# Designing a minibinder for a putative tRNA methyltransferase

The target is a putative tRNA (cytidine(34)-2'-O)-methyltransferase.

Target sequence: MPLNIVLVEPEIPQNTGNIIRTCAVTGAKLHLVRPLGFVMNDKYLKRAGLDYWDMVDINYYDSFEELKVRFPGSSYHFATTKCQNRHSDVKYKDECFIVFGKETKGLPKELLEQNADECIRVPMLKDSKARSLNLSNSVAIVVYEALRQLGYPGLE

Starting binder sequence: NPLLERLEARYDRLVAELQAVYQEAREKKEAARAEREAAEARGENPERVPLVDPALNALMRMLETRLEITEKQIRRAERAIEAEEEGQNQ

Computed backbone of the complex, before any changes:
Amino acid sequence: MPLNIVLVEPEIPQNTGNIIRTCAVTGAKLHLVRPLGFVMNDKYLKRAGLDYWDMVDINYYDSFEELKVRFPGSSYHFATTKCQNRHSDVKYKDECFIVFGKETKGLPKELLEQNADECIRVPMLKDSKARSLNLSNSVAIVVYEALRQLGYPGLE
Amino acid sequence: NPLLERLEARYDRLVAELQAVYQEAREKKEAARAEREAAEARGENPERVPLVDPALNALMRMLETRLEITEKQIRRAERAIEAEEEGQNQ
């Protein structure tokens, strides 16, 4: 059963396009929480070099709370650079939701505070000037750790 | 083709409108988050400050729907032109 990737207020179309490709090859579902920093449409996606959007089940929400109402009782993991649990330290359940924030600021403070015990972090070098991974890279890393734990269902 | 030109112009206007509304929604949401932080600092309930503007969300959904309809109309017009051209080449 598919993983669920959530992007909260994504800003850069190329990152979302790369994430769509990850969803297309893994069977993961994509969930976008408005507002976006770009228009999701065929013309913009093609101009950004993104050809995979029609292969992916993409769902839209006005808020993260709306998403939770549609999927009661689901398992959630919230990606941030500001927590102790590494992405590999947690157990990923079938059909779990993995939630990522906007490129410039990550997830909103209130969302992280409300879900502090469900936060995960991709380990990185201390004091790097890079500061953080690109959003699409972070998504791929976490999704493939979750897939590894689940035994790559339906993948060869 | 005059119909296709009109549809493409409408498409471009809808994209620009939706981009502007997305920007307004982002700015309003960030302002609401800042006000929630200020409310917490005053000891007030931050949830009294809504993060979602239903009117802007309805406008975003309406523009998204109009854009989708316009895209379908463009595809129909393109298919009609292609079918006419193929019939002429046979």
């Amino acid at each position: 059963m598919p993983l669920n990737i959530v992007l909260v207020e994504p800003e850069i179309p190329q990152n979302t396009g790369n994430i769509i490709r990850t969803c297309a090859v893994t069977g993961a579902k994509l969930h976008l929480v408005r507002p976006l920093g770009f228009v999701m449409n065929d013309k913009y996606l093609k101009r950004a070099g993104l050809d995979y959007w029609d292969m992916v089940d993409i769902n839209y929400y006005d808020s993260f709370e709306e998403l939770k109402v549609r999927f009661p009782g689901s398992s959630y993991h919230f990606a941030t650079t500001k927590c102790q649990n590494r992405h590999s330290d947690v157990k990923y359940k079938d059909e779990c939701f993995i939630v990522f924030g906007k490129e410039t600021k990550g997830l909103p403070k209130e969302l992280l505070e409300q879900n502090a015990d469900e936060c995960i972090r991709v380990p990185m070098l201390k004091d790097s000037k890079a500061r953080s991974l690109n959003l699409s890279n972070s998504v791929a890393i976490v999704v493939y750790e979750a897939l590894r734990q689940l035994g790559y269902p339906g993948l060869e | 083709n005059p119909l296709l030109e009109r549809l493409e112009a409408r498409y471009d206007r809808l994209v620009a409108e939706l981009q502007a509304v997305y920007q307004e929604a982002r700015e309003k949401k960030e302002a609401a988050r800042a006000e929630r932080e200020a409310a917490e600092a005053r000891g007030e309930n931050p949830e009294r400050v809504p993060l979602v503007d239903p009117a802007l969300n309805a406008l975003m959904r309406m523009l998204e729907t109009r854009l989708e309809i316009t895209e379908k109309q463009i595809r129909r017009a393109e298919r009609a032109i292609e079918a006419e051209e193929e019939g002429q080449n046979q």

All structures and outcomes described here are computed predictions, and none has been measured in an experiment.

## Round 1: R33E

The binder's Arg33, in helix 1, forms salt bridges with target Glu9 and Glu110, rests against Pro108 and lies near the positive Lys102. What does reversing its charge with R33E do?

Predicted affinity decreases, so the starting sequence remains the working design. Glu33 keeps no steady contact, and binder Glu30 loses its salt bridge to target Lys102. The target's glutamates probably need a positive partner here.

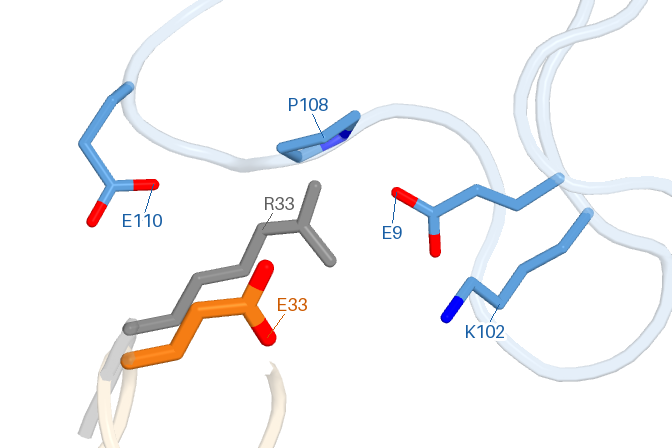
R33E, with the old side chain in gray, the new one in orange, and target Glu9, Lys102, Pro108 and Glu110 in blue. The close-ups each come from a single predicted structure, whose polar contacts are dashed; the description keeps to bonds found in a majority of the models.

## Round 2: Y22W

Tyr22, in binder helix 1, lies against target Leu36, Phe38 and Val39. How does the larger ring of Y22W fare?

The variant underperforms in silico and is dropped. Trp22 touches target Pro35, Leu36 and Gly37 but leaves Phe38 and Val39, which suggests that tyrosine fits this hydrophobic patch more closely.

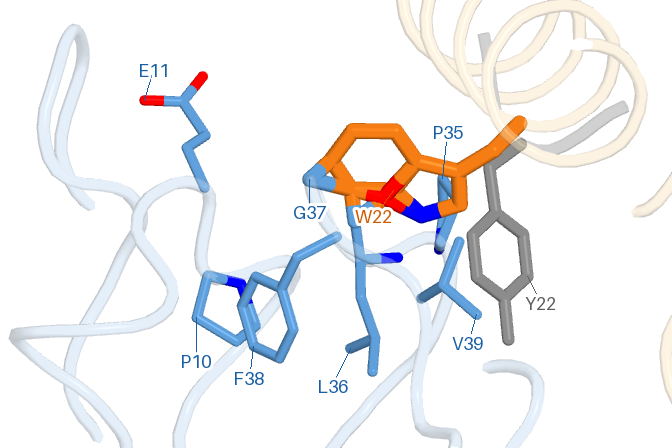
Y22W beside the target stretch from Pro35 to Val39.

## Round 3: Q19R/R26L

In binder helix 1, Gln19 touches target Val39, while Arg26 lies along target Pro35 and Gly37 and hydrogen-bonds to the Leu36 backbone. What follows from Q19R/R26L?

The result is a poorer predicted binder, and neither mutation is kept. Arg19 gains a salt bridge to target Asp42, but Leu26 reaches only Pro35. A reduced hold on the target loop may outweigh the new charge pair, though the mutations' effects cannot be separated.

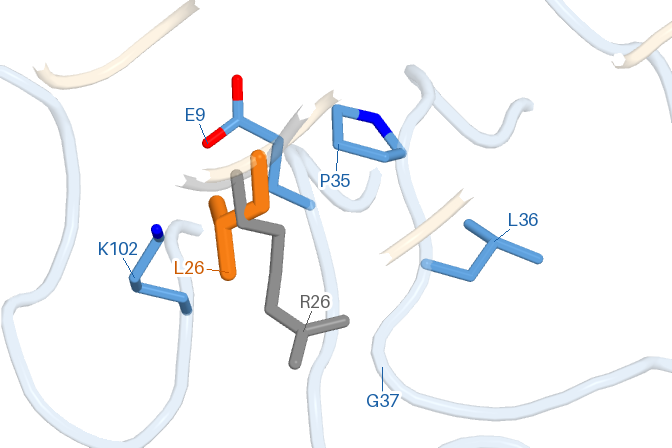
R26L with target Pro35, Leu36 and Gly37.

## Round 4: L67Q

Leu67, in binder helix 2, sits against target Asn41. Does making it polar with L67Q matter?

Predicted affinity is about the same, and the working design keeps leucine. Gln67 hydrogen-bonds to the backbone of target Met40, apparently an even trade for the lost packing.

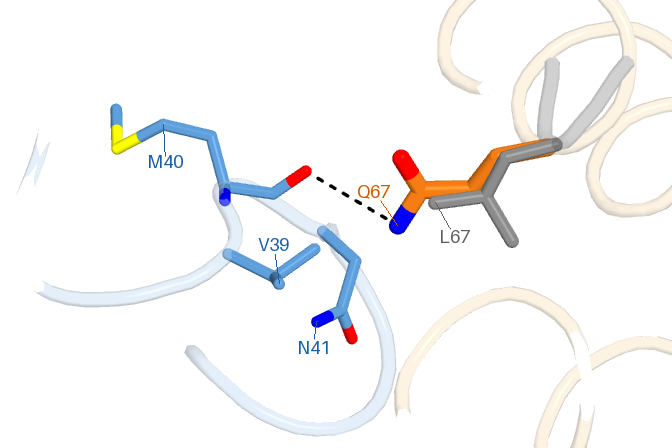
L67Q near target Val39, Met40 and Asn41.

## Round 5: I81M

Ile81, late in binder helix 2, has no lasting contact with the target. What is the effect of I81M?

The variant matches the working design in silico and is not adopted. Met81 also makes no steady contact, so this hydrophobic swap probably lies too far from the interface to count.

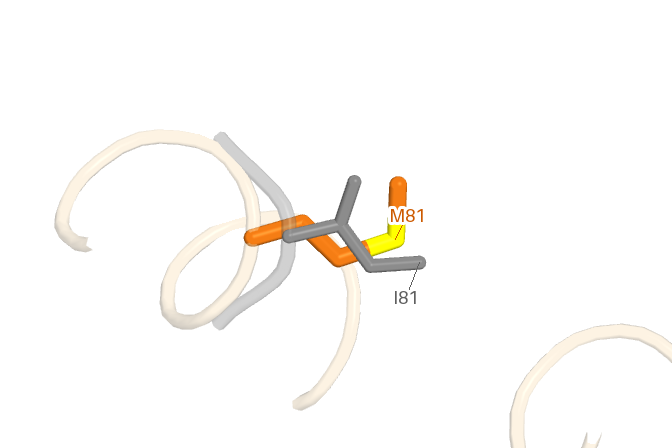
I81M, with no target residue close enough to be drawn.

## Round 6: K29E

Lys29, in binder helix 1, lies against target Glu9, forms a salt bridge with it and hydrogen-bonds to the Arg34 backbone. How does the design respond to K29E?

Predicted affinity decreases sharply, and the mutation is discarded. The binder can no longer be placed reliably on the target. A likely cause is that attraction to Glu9 turns into repulsion.

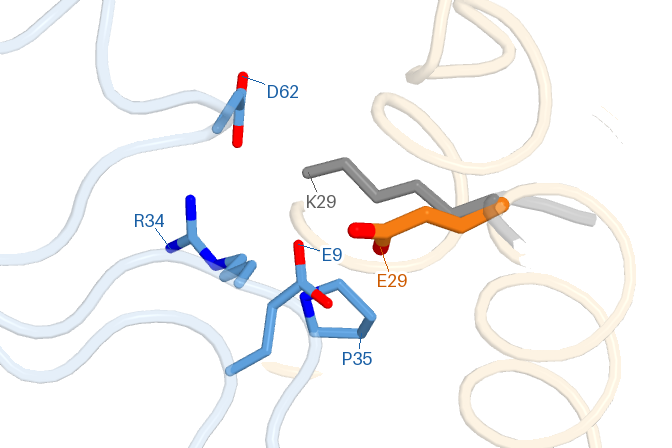
K29E laid onto the earlier design's pose, with target Glu9, Arg34, Pro35 and Asp62.

## Round 7: E37D

Glu37, in binder helix 1, only grazes target Lys109. What happens when E37D shortens the side chain and keeps its charge?

The variant outperforms the working design in silico and replaces it. Asp37 forms a salt bridge with Lys109, as does binder Glu40, although binder Lys29 loses its hydrogen bond to the target backbone. The shorter acid may hold Lys109 where both carboxylates can reach it.

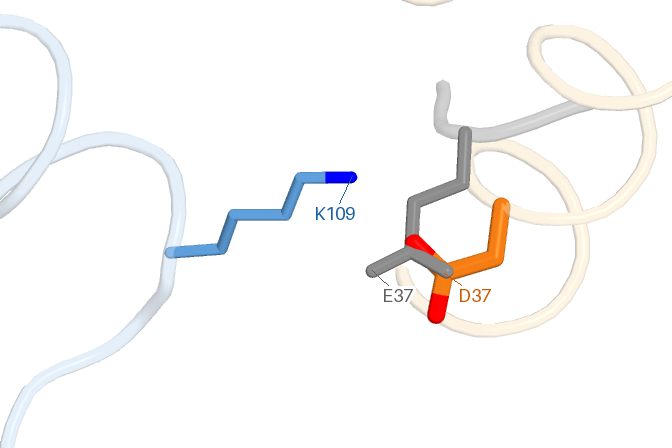
E37D beside target Lys109.

## Round 8: N57T

Asn57, in binder helix 2, rests against target Asp62. How does the branched threonine of N57T compare?

It gives a poorer predicted binder, so asparagine stays. Thr57 hardly reaches Asp62, and binder Asp37 and Glu40 lose their salt bridges to target Lys109. These distant losses suggest that the shorter side chain lets the binder settle differently.

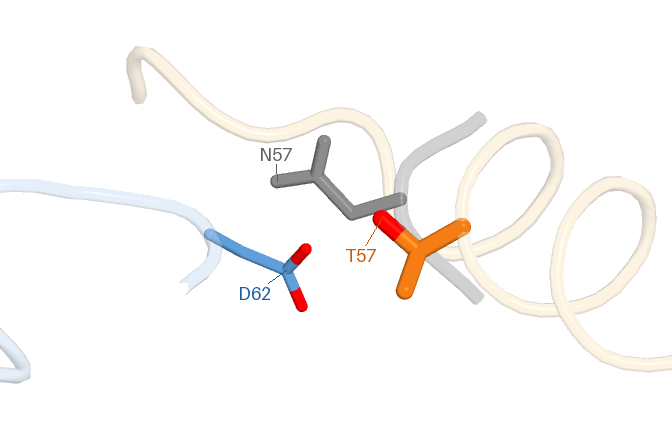
N57T next to target Asp62.

## Round 9: R33T

Binder Arg33 still pairs with target Glu9 and Glu110 and touches Pro108. What does a small, neutral residue do here in R33T?

The variant underperforms by a wide margin in silico and is set aside. Thr33 has no stable contact, and the salt bridges from binder Glu30 to target Lys102 and from binder Asp37 to target Lys109 disappear. As with R33E, removing the long, positive side chain seems to unsettle neighboring pairs too.

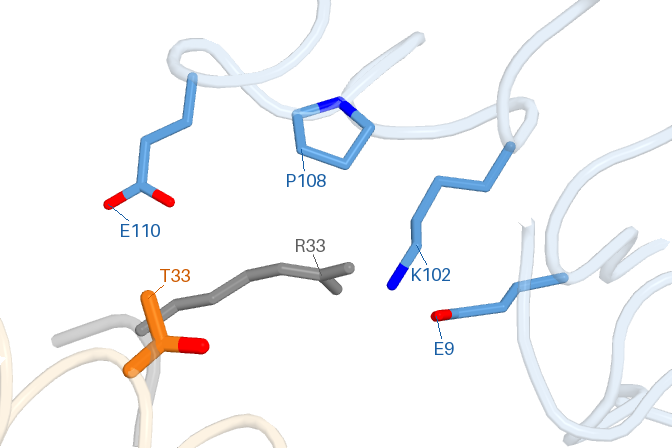
R33T with target Glu9, Lys102, Pro108 and Glu110.

## Round 10: K29H

In the working design, Lys29 leans on target Glu9 and pairs with its charge. Where does K29H take the prediction?

Predicted affinity decreases, and lysine is retained. His29 hydrogen-bonds to Glu9 and touches target Pro35, while binder Gln19, Tyr22 and Ala25 each lose some packing. Histidine is mostly uncharged at neutral pH, so its hydrogen bond probably replaces the salt bridge only in part.

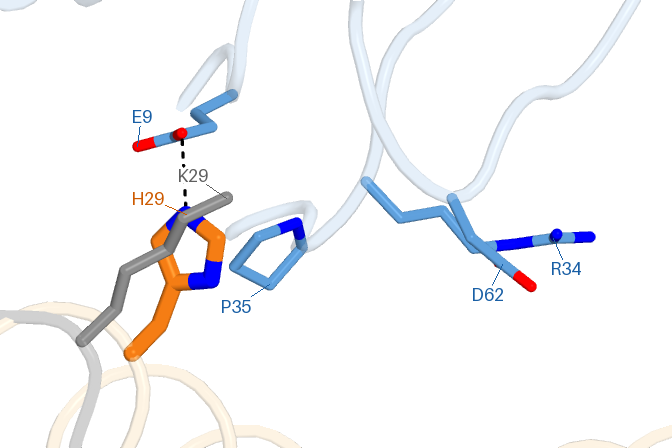
K29H among target Glu9, Arg34, Pro35 and Asp62.

## Round 11: V15W/N57P

Val15, in binder helix 1, touches target Tyr44 in the working design, and binder Asn57 touches target Asp62. What comes of V15W/N57P?

This is a far poorer predicted binder, and both mutations are dropped. No dependable arrangement of the complex emerges. Proline lacks a backbone NH and may distort helix 2, while tryptophan may crowd the interface; either or both could be responsible.

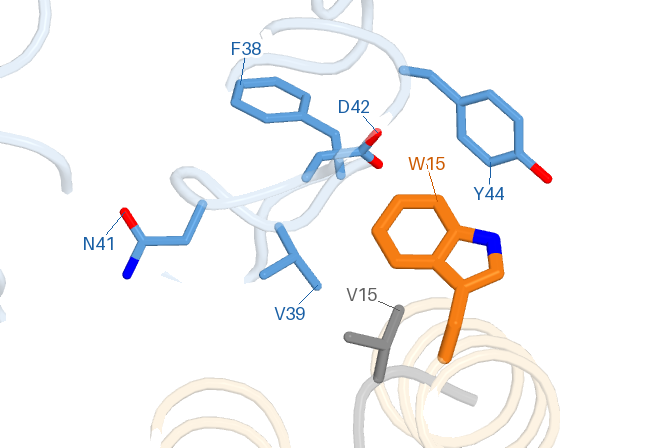
V15W near target Val39, Asn41 and Tyr44.

## Round 12: K29F

Binder Lys29 remains paired with target Glu9. What if K29F puts an aromatic ring there?

Predicted affinity decreases steeply, leaving the working design as it was. The binder's position becomes uncertain. Phenylalanine offers Glu9 neither a positive charge nor a hydrogen-bond donor, which may explain why it, like glutamate, costs more than histidine.

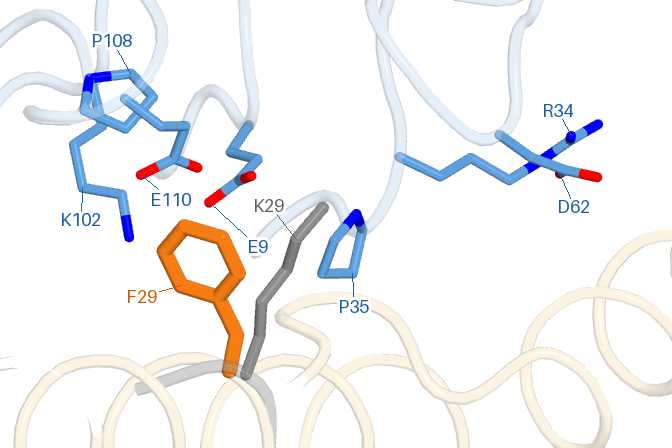
K29F laid onto the earlier design's pose, with target residues including Glu9, Arg34, Pro35 and Asp62.

## Round 13: E64Y

Glu64, in binder helix 2, forms a salt bridge with target Arg34. How does E64Y perform?

It underperforms heavily in silico and is not kept. The prediction gives no trustworthy placement from which to read contacts. Tyrosine removes the charge that complements Arg34 and adds bulk, and either change could dislodge the helix.

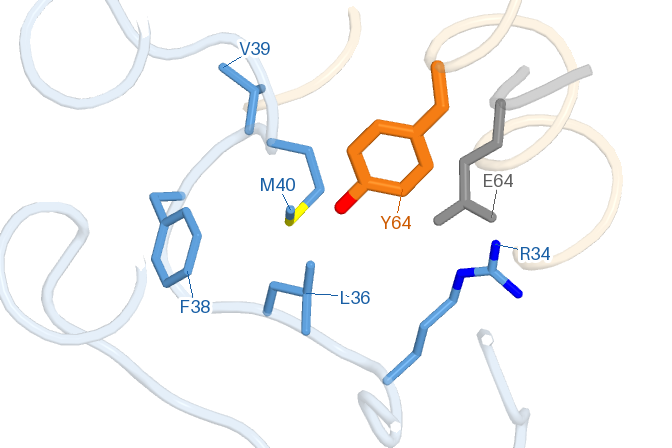
E64Y with target Arg34, Leu36, Phe38, Val39 and Met40.

## Round 14: Y11W/R26Y

Tyr11, in binder helix 1, hydrogen-bonds to target Asn41 and lies against it and Lys43. Binder Arg26 covers target Pro35 and Gly37. What does Y11W/R26Y bring?

A large decrease in predicted affinity follows, and neither mutation goes forward. The binder finds no well-defined position on the target. The bulky rings may be hard to accommodate, but there are no contacts to show which is at fault.

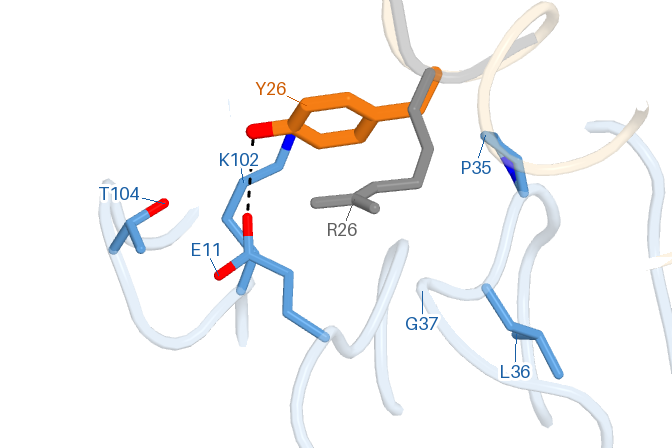
R26Y near target Glu11, Pro35, Leu36 and Gly37.

## Round 15: V15E

Binder Val15 offers target Tyr44 a small hydrophobic surface. What happens when V15E introduces an acid?

Predicted affinity increases, and V15E joins the working design. Glu15 lies against target Val39 and hydrogen-bonds to Asn41, which loses its hydrogen bond with binder Tyr11. Binder Gln19 gains a hydrogen bond to the target's Gly37 backbone, and binder Met60 reaches target Pro35. Glutamate may suit this spot because its carbon stem can pack while its tip accepts a hydrogen bond.

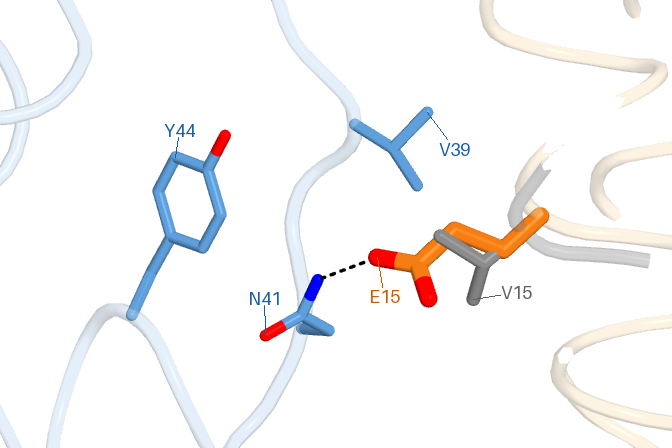
V15E with target Val39, Asn41 and Tyr44.

## Round 16: V52Q/E68M

Neither Val52, in the binder's loop, nor Glu68, in its second helix, touches the target consistently. Does V52Q/E68M make a difference?

The pair yields a better predicted binder and is carried forward. Gln52 just brushes target Asp62 and Ser63, and Met68 has no steady contact. Elsewhere, binder Lys29 meets target Pro35, and binder Glu30 regains its salt bridge to target Lys102. These contacts do not clearly explain the gain, and neither mutation can be credited alone.

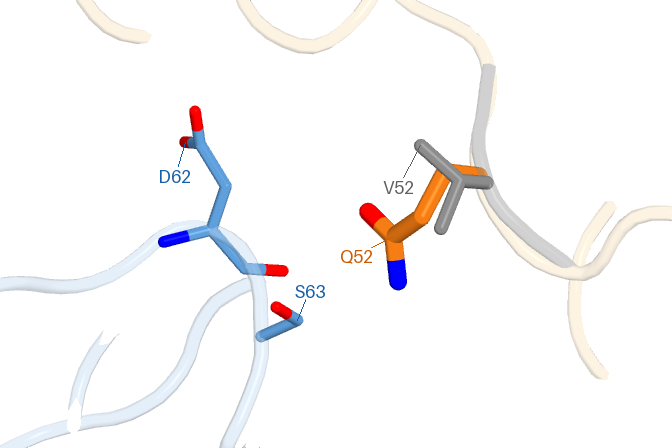
V52Q beside target Asp62 and Ser63.

## Round 17: R26I

Binder Arg26 now forms a salt bridge with target Glu11 as well as covering Pro35 and Gly37. How does R26I compare?

The variant performs about equally in silico, and arginine stays. Ile26 touches only Pro35, while binder Arg75 gains a salt bridge to target Asp54. Arginine's extra contacts thus seem dispensable in this design, a reason not to blame R26L alone for round 3.

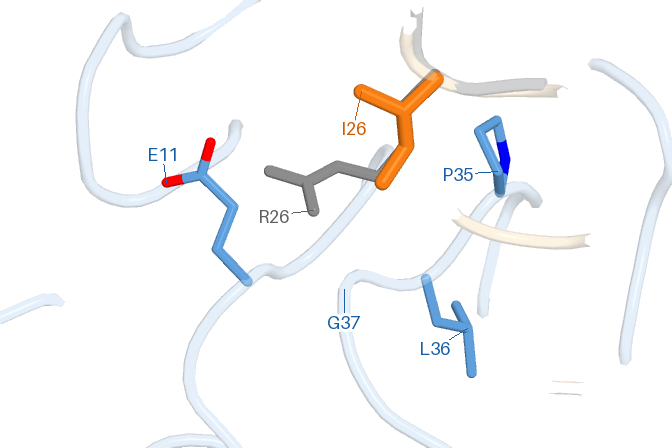
R26I with target Glu11, Pro35, Leu36 and Gly37.

## The final design

The best design overall is that of round 16, carrying V15E/E37D/V52Q/E68M. It is a far better predicted binder than the start, and its interface is modelled with confidence.

Final sequence: NPLLERLEARYDRLEAELQAVYQEAREKKEAARAERDAAEARGENPERVPLQDPALNALMRMLETRLMITEKQIRRAERAIEAEEEGQNQ

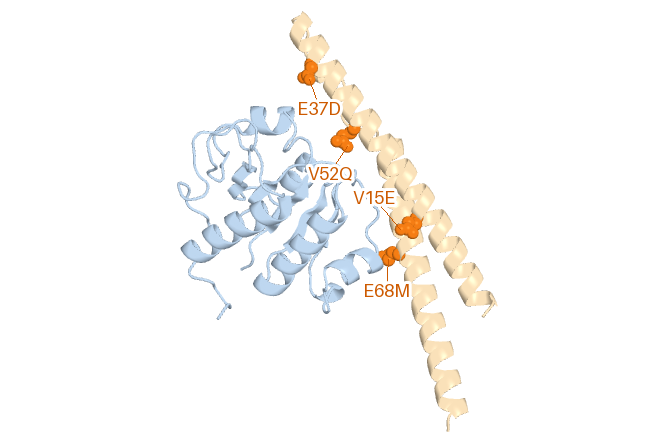
The whole final complex, with the target in pale blue, the binder in pale orange and the side chains that differ from the start as orange spheres.

## What this target wants from a binder

The predictions favor matched charges along binder helix 1. Long, positive side chains suit positions 29 and 33: Lys29 pairs with target Glu9, and Arg33 with both Glu9 and Glu110. Every replacement tried at either position lowers predicted affinity. Acids complement the nearby target lysines, and at binder position 37 aspartate is favored over glutamate opposite Lys109.

Along the target loop from Pro35 to Asn41, the predictions favor close packing combined with hydrogen bonds. Binder Tyr22 covers the hydrophobic part, and binder Glu15 spans target Val39 and Asn41. Binder position 26 accepts either arginine or isoleucine against target Pro35.

On binder helix 2, they favor Glu64 opposite target Arg34 and Asn57 against target Asp62, while positions 67 and 81 tolerate the swaps tried. V52Q/E68M is favored as a pair, for unclear reasons.

The predictions argue against removing or reversing the charges at binder positions 29 and 33, replacing Glu64 with tyrosine, enlarging Tyr22 to tryptophan and shortening Asn57 to threonine. New bulky rings at positions 11, 15 and 26 and a proline in helix 2 also call for caution, although these appear only in paired mutations.